Human ARHGAP6, or Rho GTPase-activating protein 6, belongs to a family that helps switch off Rho signalling proteins. The site considered here is an exposed loop and its neighbouring helices, a surface rich in lysine and arginine.

Target sequence: LSLNPIYRQVPRLVDSCCQHLEKHGLQTVGIFRVGSSKKRVRQLREEFDRGIDVSLEEEHSVHDVAALLKEFLRDMPDPLLTRELYTAFINTLLLEPEEQLGTLQLLIYLLPPCNCDTLHRLLQFLSIVARHADDNISKDGQEVTGNKMTSLNLATIFGPNLLHKQKSSDKEFSVQSSARAEESTAIIAVVQKMIENYEALF

The binder is an antibody Fv with a heavy chain (HC) and a light chain (LC).

Starting sequences: VH: EVQLVQSGAEVKKPGESLKISCKGSGYSFTNYWIGWVRQMPGKGLEWMGIIYPGDSYTRYSPSFQGQVTISADKSISTAYLQWSSLKASDTAMYYCARTPYSEYESYWFDYWGQGTLVTVSS VL: QSVLTQPPSVSGAPGQRVTISCTGSSSNIGAGYDVHWYQQLPGTAPKLLIYGNSNRPSGVPDRFSGSKSGTSASLAITGLQSEDEADYYCQSYDSSLSAYVFGGGTKLTVL

Predicted starting complex, target first:
Amino acid sequence: LSLNPIYRQVPRLVDSCCQHLEKHGLQTVGIFRVGSSKKRVRQLREEFDRGIDVSLEEEHSVHDVAALLKEFLRDMPDPLLTRELYTAFINTLLLEPEEQLGTLQLLIYLLPPCNCDTLHRLLQFLSIVARHADDNISKDGQEVTGNKMTSLNLATIFGPNLLHKQKSSDKEFSVQSSARAEESTAIIAVVQKMIENYEALF
Amino acid sequence: EVQLVQSGAEVKKPGESLKISCKGSGYSFTNYWIGWVRQMPGKGLEWMGIIYPGDSYTRYSPSFQGQVTISADKSISTAYLQWSSLKASDTAMYYCARTPYSEYESYWFDYWGQGTLVTVSS
Amino acid sequence: QSVLTQPPSVSGAPGQRVTISCTGSSSNIGAGYDVHWYQQLPGTAPKLLIYGNSNRPSGVPDRFSGSKSGTSASLAITGLQSEDEADYYCQSYDSSLSAYVFGGGTKLTVL
């Protein structure tokens, strides 16, 4: 019996990355925005894909683990929030503010069970990162520098990876190929609201 | 065409404030990072920091943290580098440069402004 | 003193090959971070020459090439021409500083 169970349908890669970053990355300035080693990230991805029992340890750079998590979400054949529900998610912003959270909750329950569990884990993690964004005073009276990644910053990064209509033309195969749709602002706002209201949605 | 046009040369005295600008055109300003690079007379290039104008996320080199402020006004496609109190050692050429959006590794600067020469002397 | 070390100068005769090294450490190039190269002609802003270790942007001749191995990177210029006389800078990311860093620069003289 557990007070806050982890859903069984969360990919090991996602859960492992979130655990590693919760342990080692919450004080890392600019987490998710600093570059990583393409070679190391590719190697880690291949190990997870082969089903090898990968253990993310202290020697694994938080920036590599952050890149791995983003790459996994971006490379999913269907985005985590699904192309089917794209318009429904975006249109929640047109509702009265008091109706928006309830509607998001319903849309989340319409997701495939694996997607719902994965989103739950991811938003739990992202909400924790956002809570460590600001500078803080330790119990010893010393200043602790926050990670500087607000919920808006995280939504800017994760939004296009979680919710998009479809990939750009066949000519865009690089990590820079994310579609620059006029709807990026709306996608970011929806994901920001999800991060900020994680506890109410689950 | 992509252009970064910087404000003109400045001559200042120690203790004065200064804000120089970098206006981007020919591309979607909010979707690309803007970095600032210092070049002291006869010296090499130094990375000062970077901003993503779309959400105002800003990072500084440790050498420049607390020494300058990087900001942007996306409504006029302009990034800024600002000092509250100049020192003679701030005399240098200052470049702004654009990076492509990338979720991985170091960014390269694919377009550069023409530079703003700042001279600080009494 | 720069985190990435470049020779202060190199020289070559027209038509020859020169290389410019960029030596880092385990916290930057040795950690697998990409290396980028810039050319700065006298009195001008830097210009991107090589990105992602070895990629040339449009307009850069194929006589410029980059490579990376271990903790070091190298820029090679073949068929050296008088207009190649410039300062050359490498750039990478350093994880211990949490910052992007430039090499100290190399002045290339064409004899």

Numbering runs sequentially along each chain, and residues without an HC or LC label belong to the target. Initially, HC Trp33, HC Tyr52, HC Asp55 and HC Tyr57 gather around Arg33, the third heavy-chain binding loop (CDR-H3) meets the helix bearing Lys70, Glu71 and Arg74, and the light chain covers Val34 to Ser36.

Each variant is made from the best design so far, called the parent. All structures and binding changes here are computational predictions, not laboratory observations.

## Variant 1: HC 102 and 105

Q: What happens on changing HC serine 102 to glutamate and HC glutamate 105 to serine?

A: The predicted effect is large and positive, and both substitutions are kept. HC Glu102 grazes Gln176, where the serine had no stable partner, and HC 105 only brushes the target loop before and after. Such faint contacts do not explain the gain.

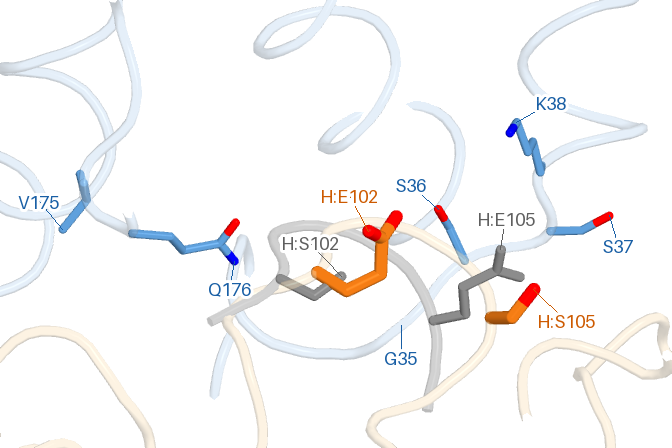
HC serine 102 to glutamate and glutamate 105 to serine, with old side chains gray, new ones orange, and target residues, including Gly35, Ser36 and Gln176, blue. Dashes in these pictures mark polar contacts in a single prediction; a bond that most other predictions lack is treated as absent in the text.

## Variant 2: HC 104 and LC 33

Q: What about HC tyrosine 104 to isoleucine with LC tyrosine 33 to glutamine?

A: This scores below the parent and is dropped. HC Tyr104 lay against Lys38, Val41 and Ala67 and hydrogen-bonded to Glu71 and Arg74; in a different pose, the isoleucine rests on Lys70 instead. LC Gln33 trades packing on Gly35 for a bond to the Ser36 backbone. Losing either ring could be responsible.

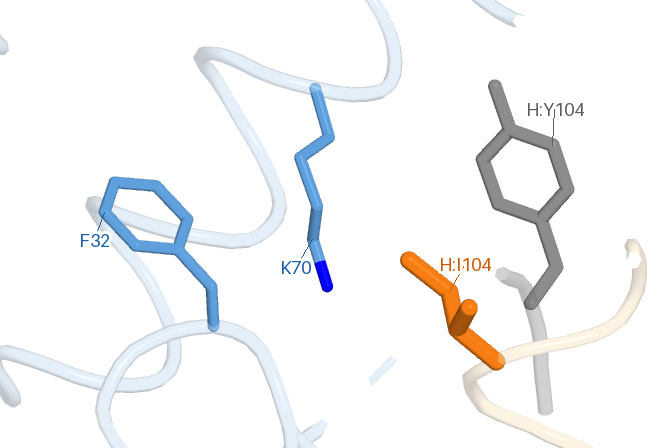
HC tyrosine 104 to isoleucine near Phe32 and Lys70, with the parent overlaid on the new pose.

## Variant 3: HC 102 and 105

Q: How do HC glutamate 102 to aspartate and HC serine 105 to glutamate fare?

A: The predicted effect is roughly neutral, so the parent stays. HC Asp102 skims Lys38 and Lys70, while HC Glu105 settles against Arg33 and Val34 and forms a salt bridge with Lys70. Hydrogen bonds lost elsewhere, to Thr156 and Arg74, may offset this.

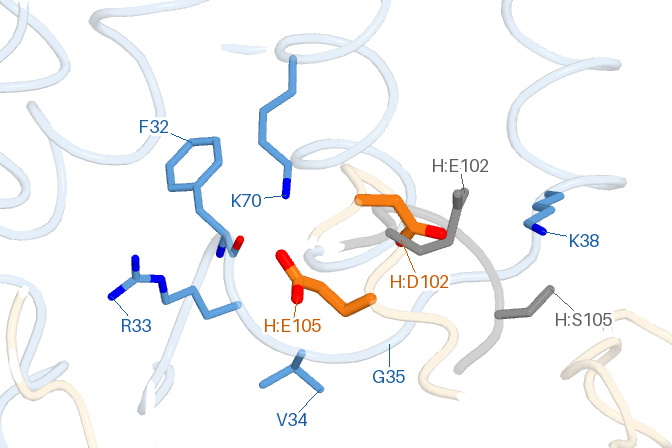
HC glutamate 102 to aspartate and serine 105 to glutamate near Arg33, Lys38 and Lys70, with the parent overlaid on the new pose.

## Variant 4: HC 102 and 106

Q: Suppose HC glutamate 102 to aspartate comes with HC serine 106 to aspartate?

A: The pair scores slightly above the parent and is carried forward. HC Asp106 forms a salt bridge with Lys38 that serine could not, and HC Asp102 again makes only glancing contact. Charge pairing may help, but the pose also shifts, and neither substitution is isolated.

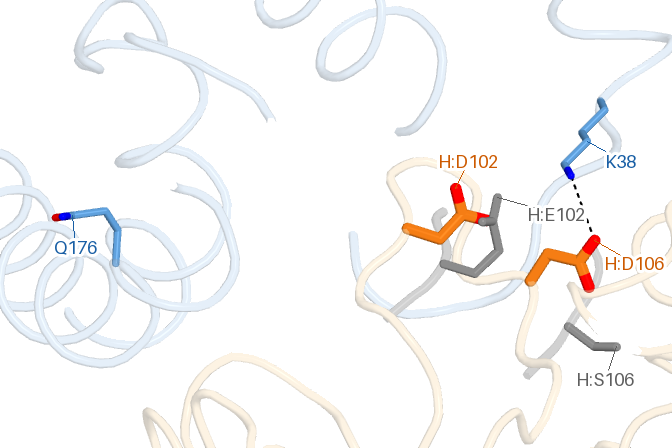
HC glutamate 102 to aspartate and serine 106 to aspartate, with Lys38 and Gln176.

## Variant 5: HC 102

Q: What does HC aspartate 102 to tryptophan do?

A: Its predicted effect is strongly negative, and the aspartate stays. The small acid sat at the edge of Lys38 and Lys70, whereas tryptophan finds no lasting contact, and the HC Glu103 backbone loses its bond to Lys70. A bulky, uncharged ring probably suits this basic patch poorly.

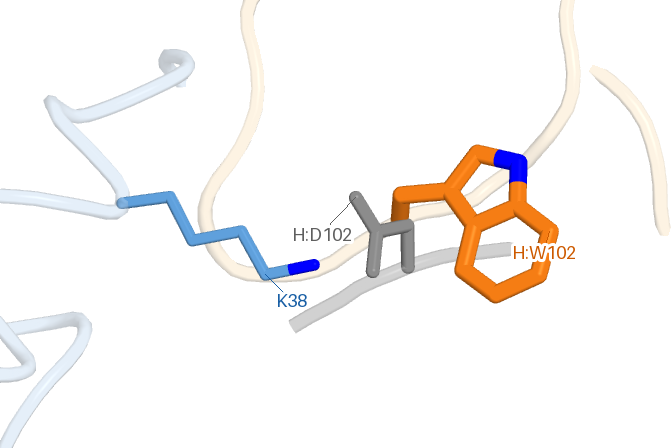
HC aspartate 102 to tryptophan, with Lys38.

## Variant 6: HC 106, 108 and 111

Q: What follows from HC aspartate 106 to serine, tryptophan 108 to alanine and tyrosine 111 to isoleucine?

A: The trio scores below the parent and is discarded. The salt bridge from HC 106 to Lys38 disappears. Neither aromatic residue held the target, but they may support the shape of CDR-H3, so the cause remains open.

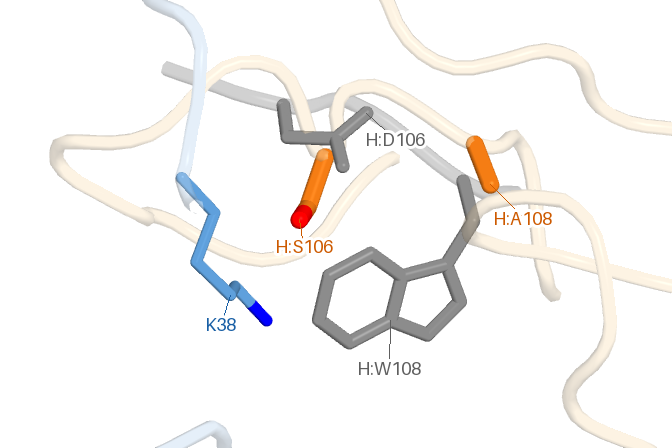
HC aspartate 106 to serine and tryptophan 108 to alanine, with Lys38.

## Variant 7: HC 106

Q: How does HC aspartate 106 to asparagine compare?

A: The predicted effect is slightly positive, making this the parent. The similarly sized, neutral amide gives up the Lys38 salt bridge and hydrogen-bonds to the Ser36 backbone. A negative charge here appears dispensable.

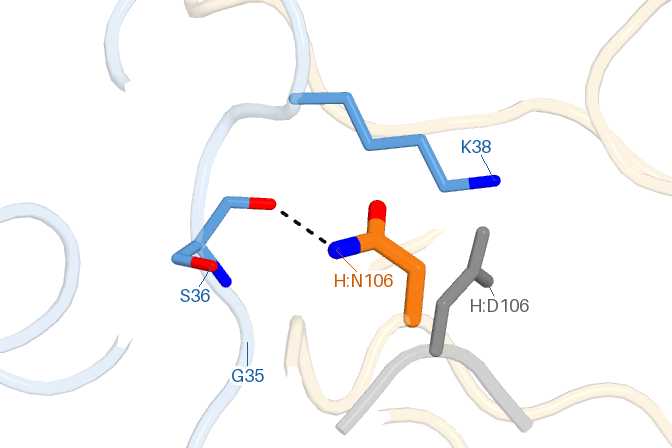
HC aspartate 106 to asparagine, with Gly35, Ser36 and Lys38.

## Variant 8: HC 99 and 106

Q: What about HC threonine 99 to histidine with HC asparagine 106 to serine?

A: This scores below the parent, and neither is kept. HC Ser106 bonds to the backbone of Gly35 instead of Ser36, while HC 99 has no stable contact either way. The pose shifts and HC Glu103 loses contacts with Lys70 and Arg74, a possible cost of either substitution.

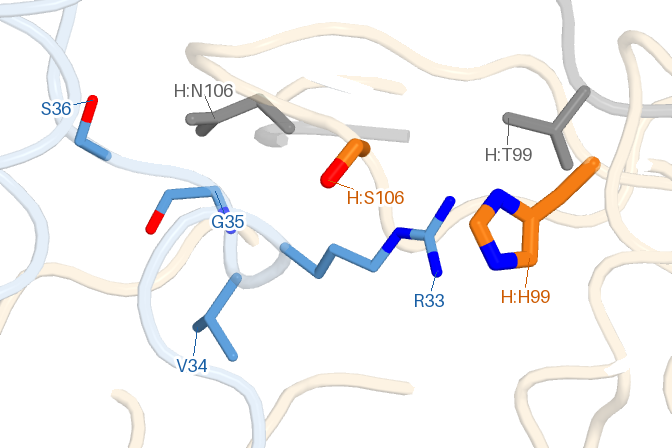
HC threonine 99 to histidine and asparagine 106 to serine, with the target loop from Arg33 to Ser36.

## Variant 9: HC 105

Q: What is the effect of HC serine 105 to isoleucine?

A: It is predicted to be negative, so serine stays. The serine rested on Val34, but isoleucine makes no steady contact, and its neighbours lose backbone bonds to Ser36 and Lys70 as the binder moves. A branched, greasy side chain seems a poor fit here.

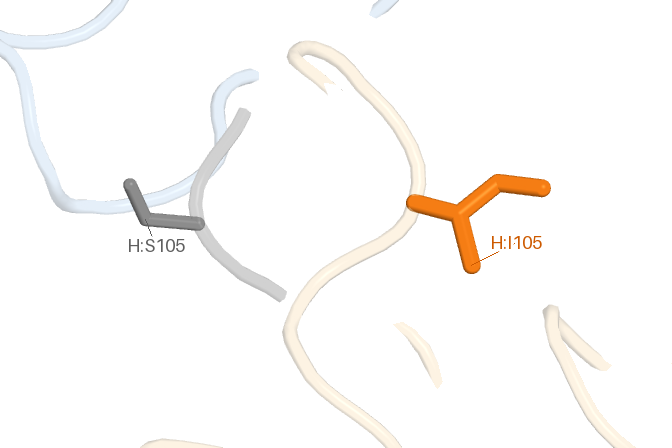
HC serine 105 to isoleucine, with the parent overlaid on the new pose and no target residue near enough to draw.

## Variant 10: HC 104

Q: How does HC tyrosine 104 to leucine fare?

A: It scores below the parent and is set aside. Leucine preserves the backbone bonds to Ser36 and still leans on Lys38, but swaps Val41 for Ala67 and cannot hydrogen-bond to Glu71. That suggests tyrosine's ring or hydroxyl matters.

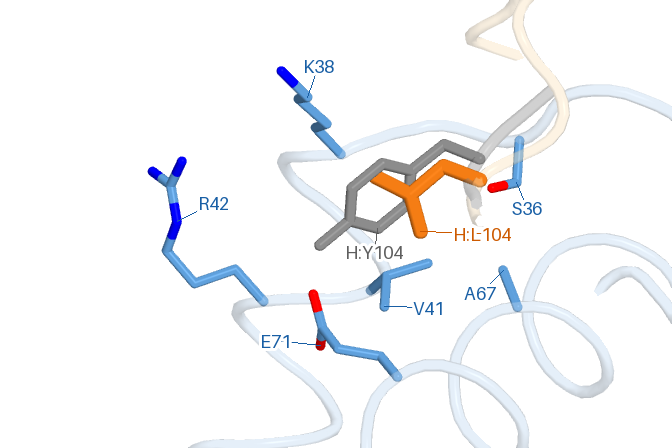
HC tyrosine 104 to leucine, with Ser36, Lys38, Val41, Ala67 and Glu71.

## Variant 11: HC 104 and 106

Q: What happens with HC tyrosine 104 to tryptophan plus HC asparagine 106 to serine?

A: The predicted effect is negative, and the parent stands. Tryptophan lies against Lys38, Val41 and Glu71 without the hydrogen bond to Glu71, and HC 106 lets go of Ser36. This fits a role for the tyrosine hydroxyl, though the serine could also be to blame.

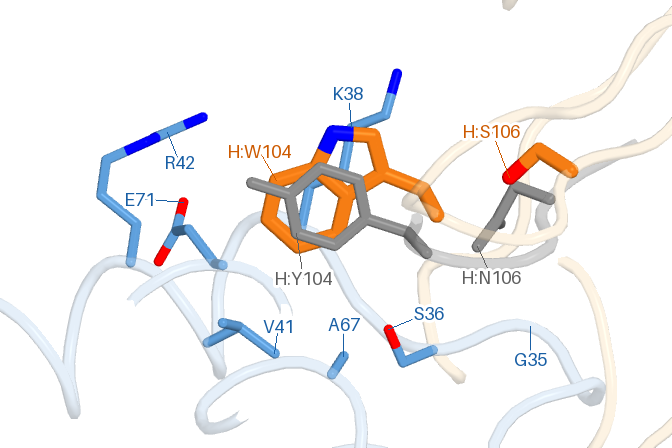
HC tyrosine 104 to tryptophan and asparagine 106 to serine, with Ser36, Lys38, Val41 and Glu71.

## Variant 12: HC 106

Q: What does HC asparagine 106 to glycine do?

A: It scores slightly above the parent and replaces it. The position loses its bond to Ser36, but the pose shifts: the HC Glu103 backbone now bonds to Ser36, and HC Tyr101 meets Arg33. Glycine's flexibility may let the loop resettle, although with other contacts lost, the explanation is uncertain.

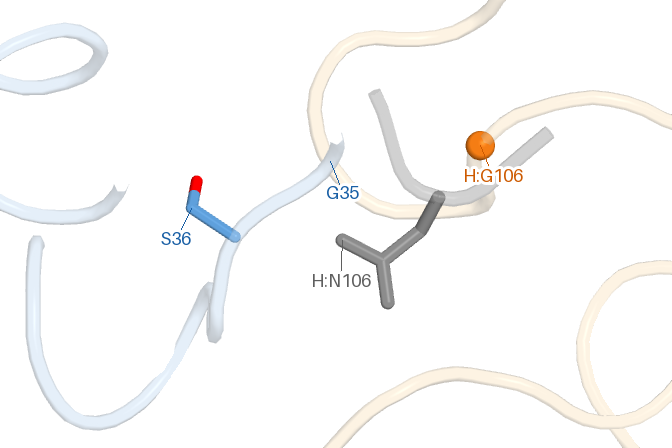
HC asparagine 106 to glycine, with Gly35 and Ser36.

## Variant 13: HC 100, 105 and 106, LC 95 and 98

Q: What comes of combining HC proline 100 to serine, serine 105 to glutamate and glycine 106 to histidine with LC serine 95 to aspartate and serine 98 to tyrosine?

A: The predicted effect is positive, and all five are kept. None of these positions held the target in the parent. Now HC Ser100 hydrogen-bonds to Ser178, HC Glu105 lies along Phe32 to Val34 and pairs with the charge of Lys70, and HC His106 bonds to the Ser36 backbone while resting on Lys38. LC Asp95 grazes Arg40, and LC Tyr98 brushes Val34 and His63. The pose moves too, and no single substitution can take the credit.

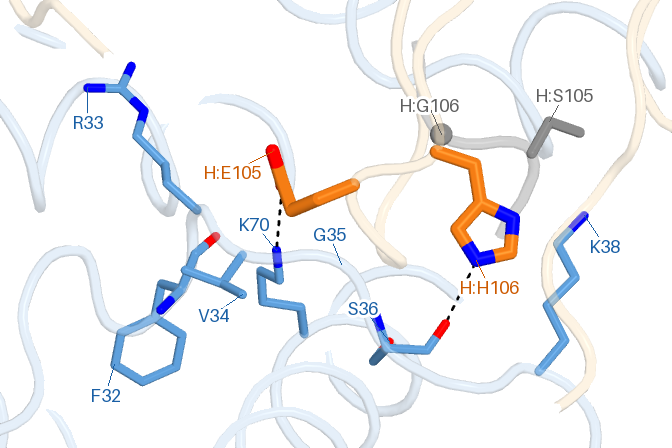
HC serine 105 to glutamate and glycine 106 to histidine near Phe32 to Ser36, Lys38 and Lys70, with the parent overlaid on the new pose.

## Variant 14: HC 56 and 103

Q: How do HC serine 56 to aspartate and HC glutamate 103 to threonine compare?

A: They score far below the parent and are dropped. HC 56 has no stable contact before or after. Threonine replaces the Arg74 salt bridge with a hydrogen bond, leaves Lys70 and engages Phe173 in a shifted pose. It may be too small or polar to hold the earlier arrangement.

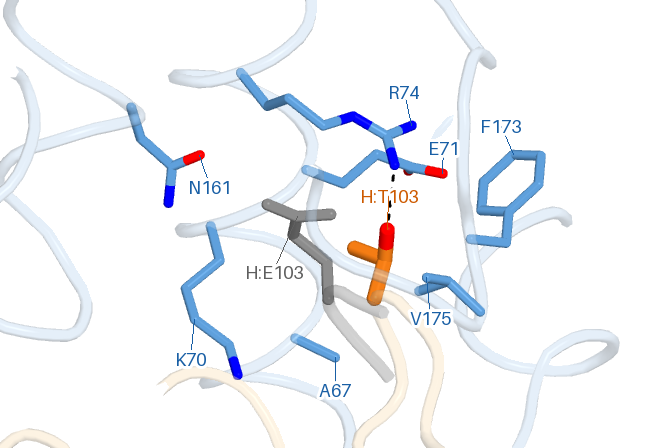
HC glutamate 103 to threonine, with Lys70, Glu71, Arg74 and Phe173.

## Variant 15: HC 56 and 103

Q: And HC serine 56 to aspartate with HC glutamate 103 to methionine?

A: This scores about level with the parent, which stays. Methionine forfeits the salt bridge but keeps the backbone bond to Lys70 and the packing against Glu71 and Arg74. Since HC Asp56 is shared with the previous variant, the gap between them traces to HC 103.

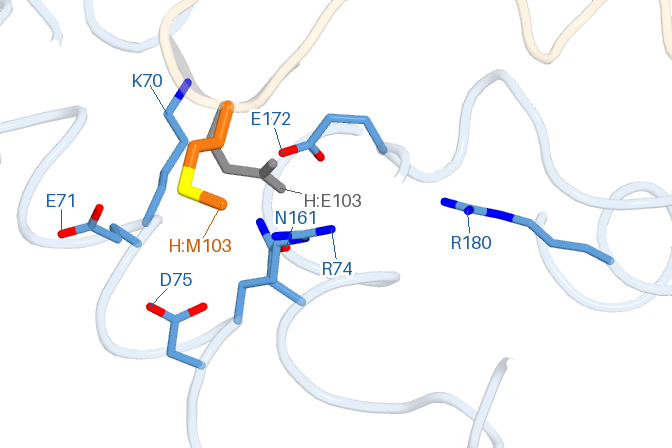
HC glutamate 103 to methionine, with Lys70, Glu71, Arg74 and Glu172.

## Variant 16: HC 103

Q: What about HC glutamate 103 to isoleucine?

A: The predicted effect is positive, and it is kept. Isoleucine loses the Arg74 salt bridge yet retains the backbone bond to Lys70 and nestles against Lys70, Glu71 and Arg74. These charged residues have hydrocarbon stems, which plausibly suit a nonpolar partner; removing an acid beside Glu71 may also help.

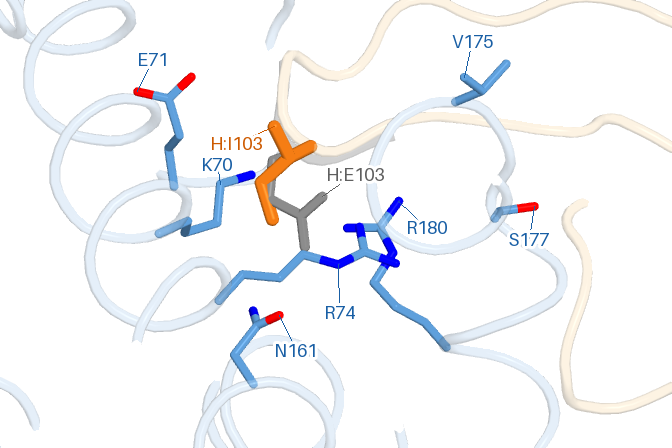
HC glutamate 103 to isoleucine, with Lys70, Glu71 and Arg74.

## What the predictions favor

Variant 16 is the best design overall, with predicted binding far above the start. It carries HC Ser100, HC Asp102, HC Ile103, HC His106, LC Asp95 and LC Tyr98, while HC 105 is back to its original glutamate.

Final sequences: VH: EVQLVQSGAEVKKPGESLKISCKGSGYSFTNYWIGWVRQMPGKGLEWMGIIYPGDSYTRYSPSFQGQVTISADKSISTAYLQWSSLKASDTAMYYCARTSYDIYEHYWFDYWGQGTLVTVSS VL: QSVLTQPPSVSGAPGQRVTISCTGSSSNIGAGYDVHWYQQLPGTAPKLLIYGNSNRPSGVPDRFSGSKSGTSASLAITGLQSEDEADYYCQSYDDSLYAYVFGGGTKLTVL

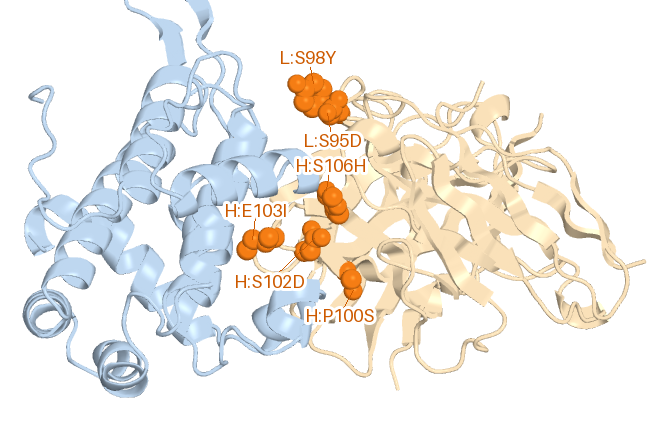
The final complex, with the target pale blue, the binder pale orange and side chains that differ from the start as orange spheres.

CDR-H3 carries much of the modelled interface, spanning the target loop and the Lys70 helix. The predictions favor an acid at HC 102 near Lys38, nonpolar isoleucine at HC 103, and tyrosine at HC 104 to cover Lys38 and Val41 while bonding to Glu71. HC Glu105 and HC His106 fit well, though their benefit appears only within a group, and HC 106 also accepts aspartate, asparagine or glycine. HC Trp33, HC Asp55 and HC Tyr57 surround Arg33 in both the starting and final designs but are never varied.

The predictions disfavor tryptophan at HC 102, threonine at HC 103, isoleucine at HC 105 and replacing HC Tyr104. They also caution against matching every positive charge with an acid: at both HC 103 and HC 106, a neutral residue scores above one that forms a salt bridge, if only slightly at the latter.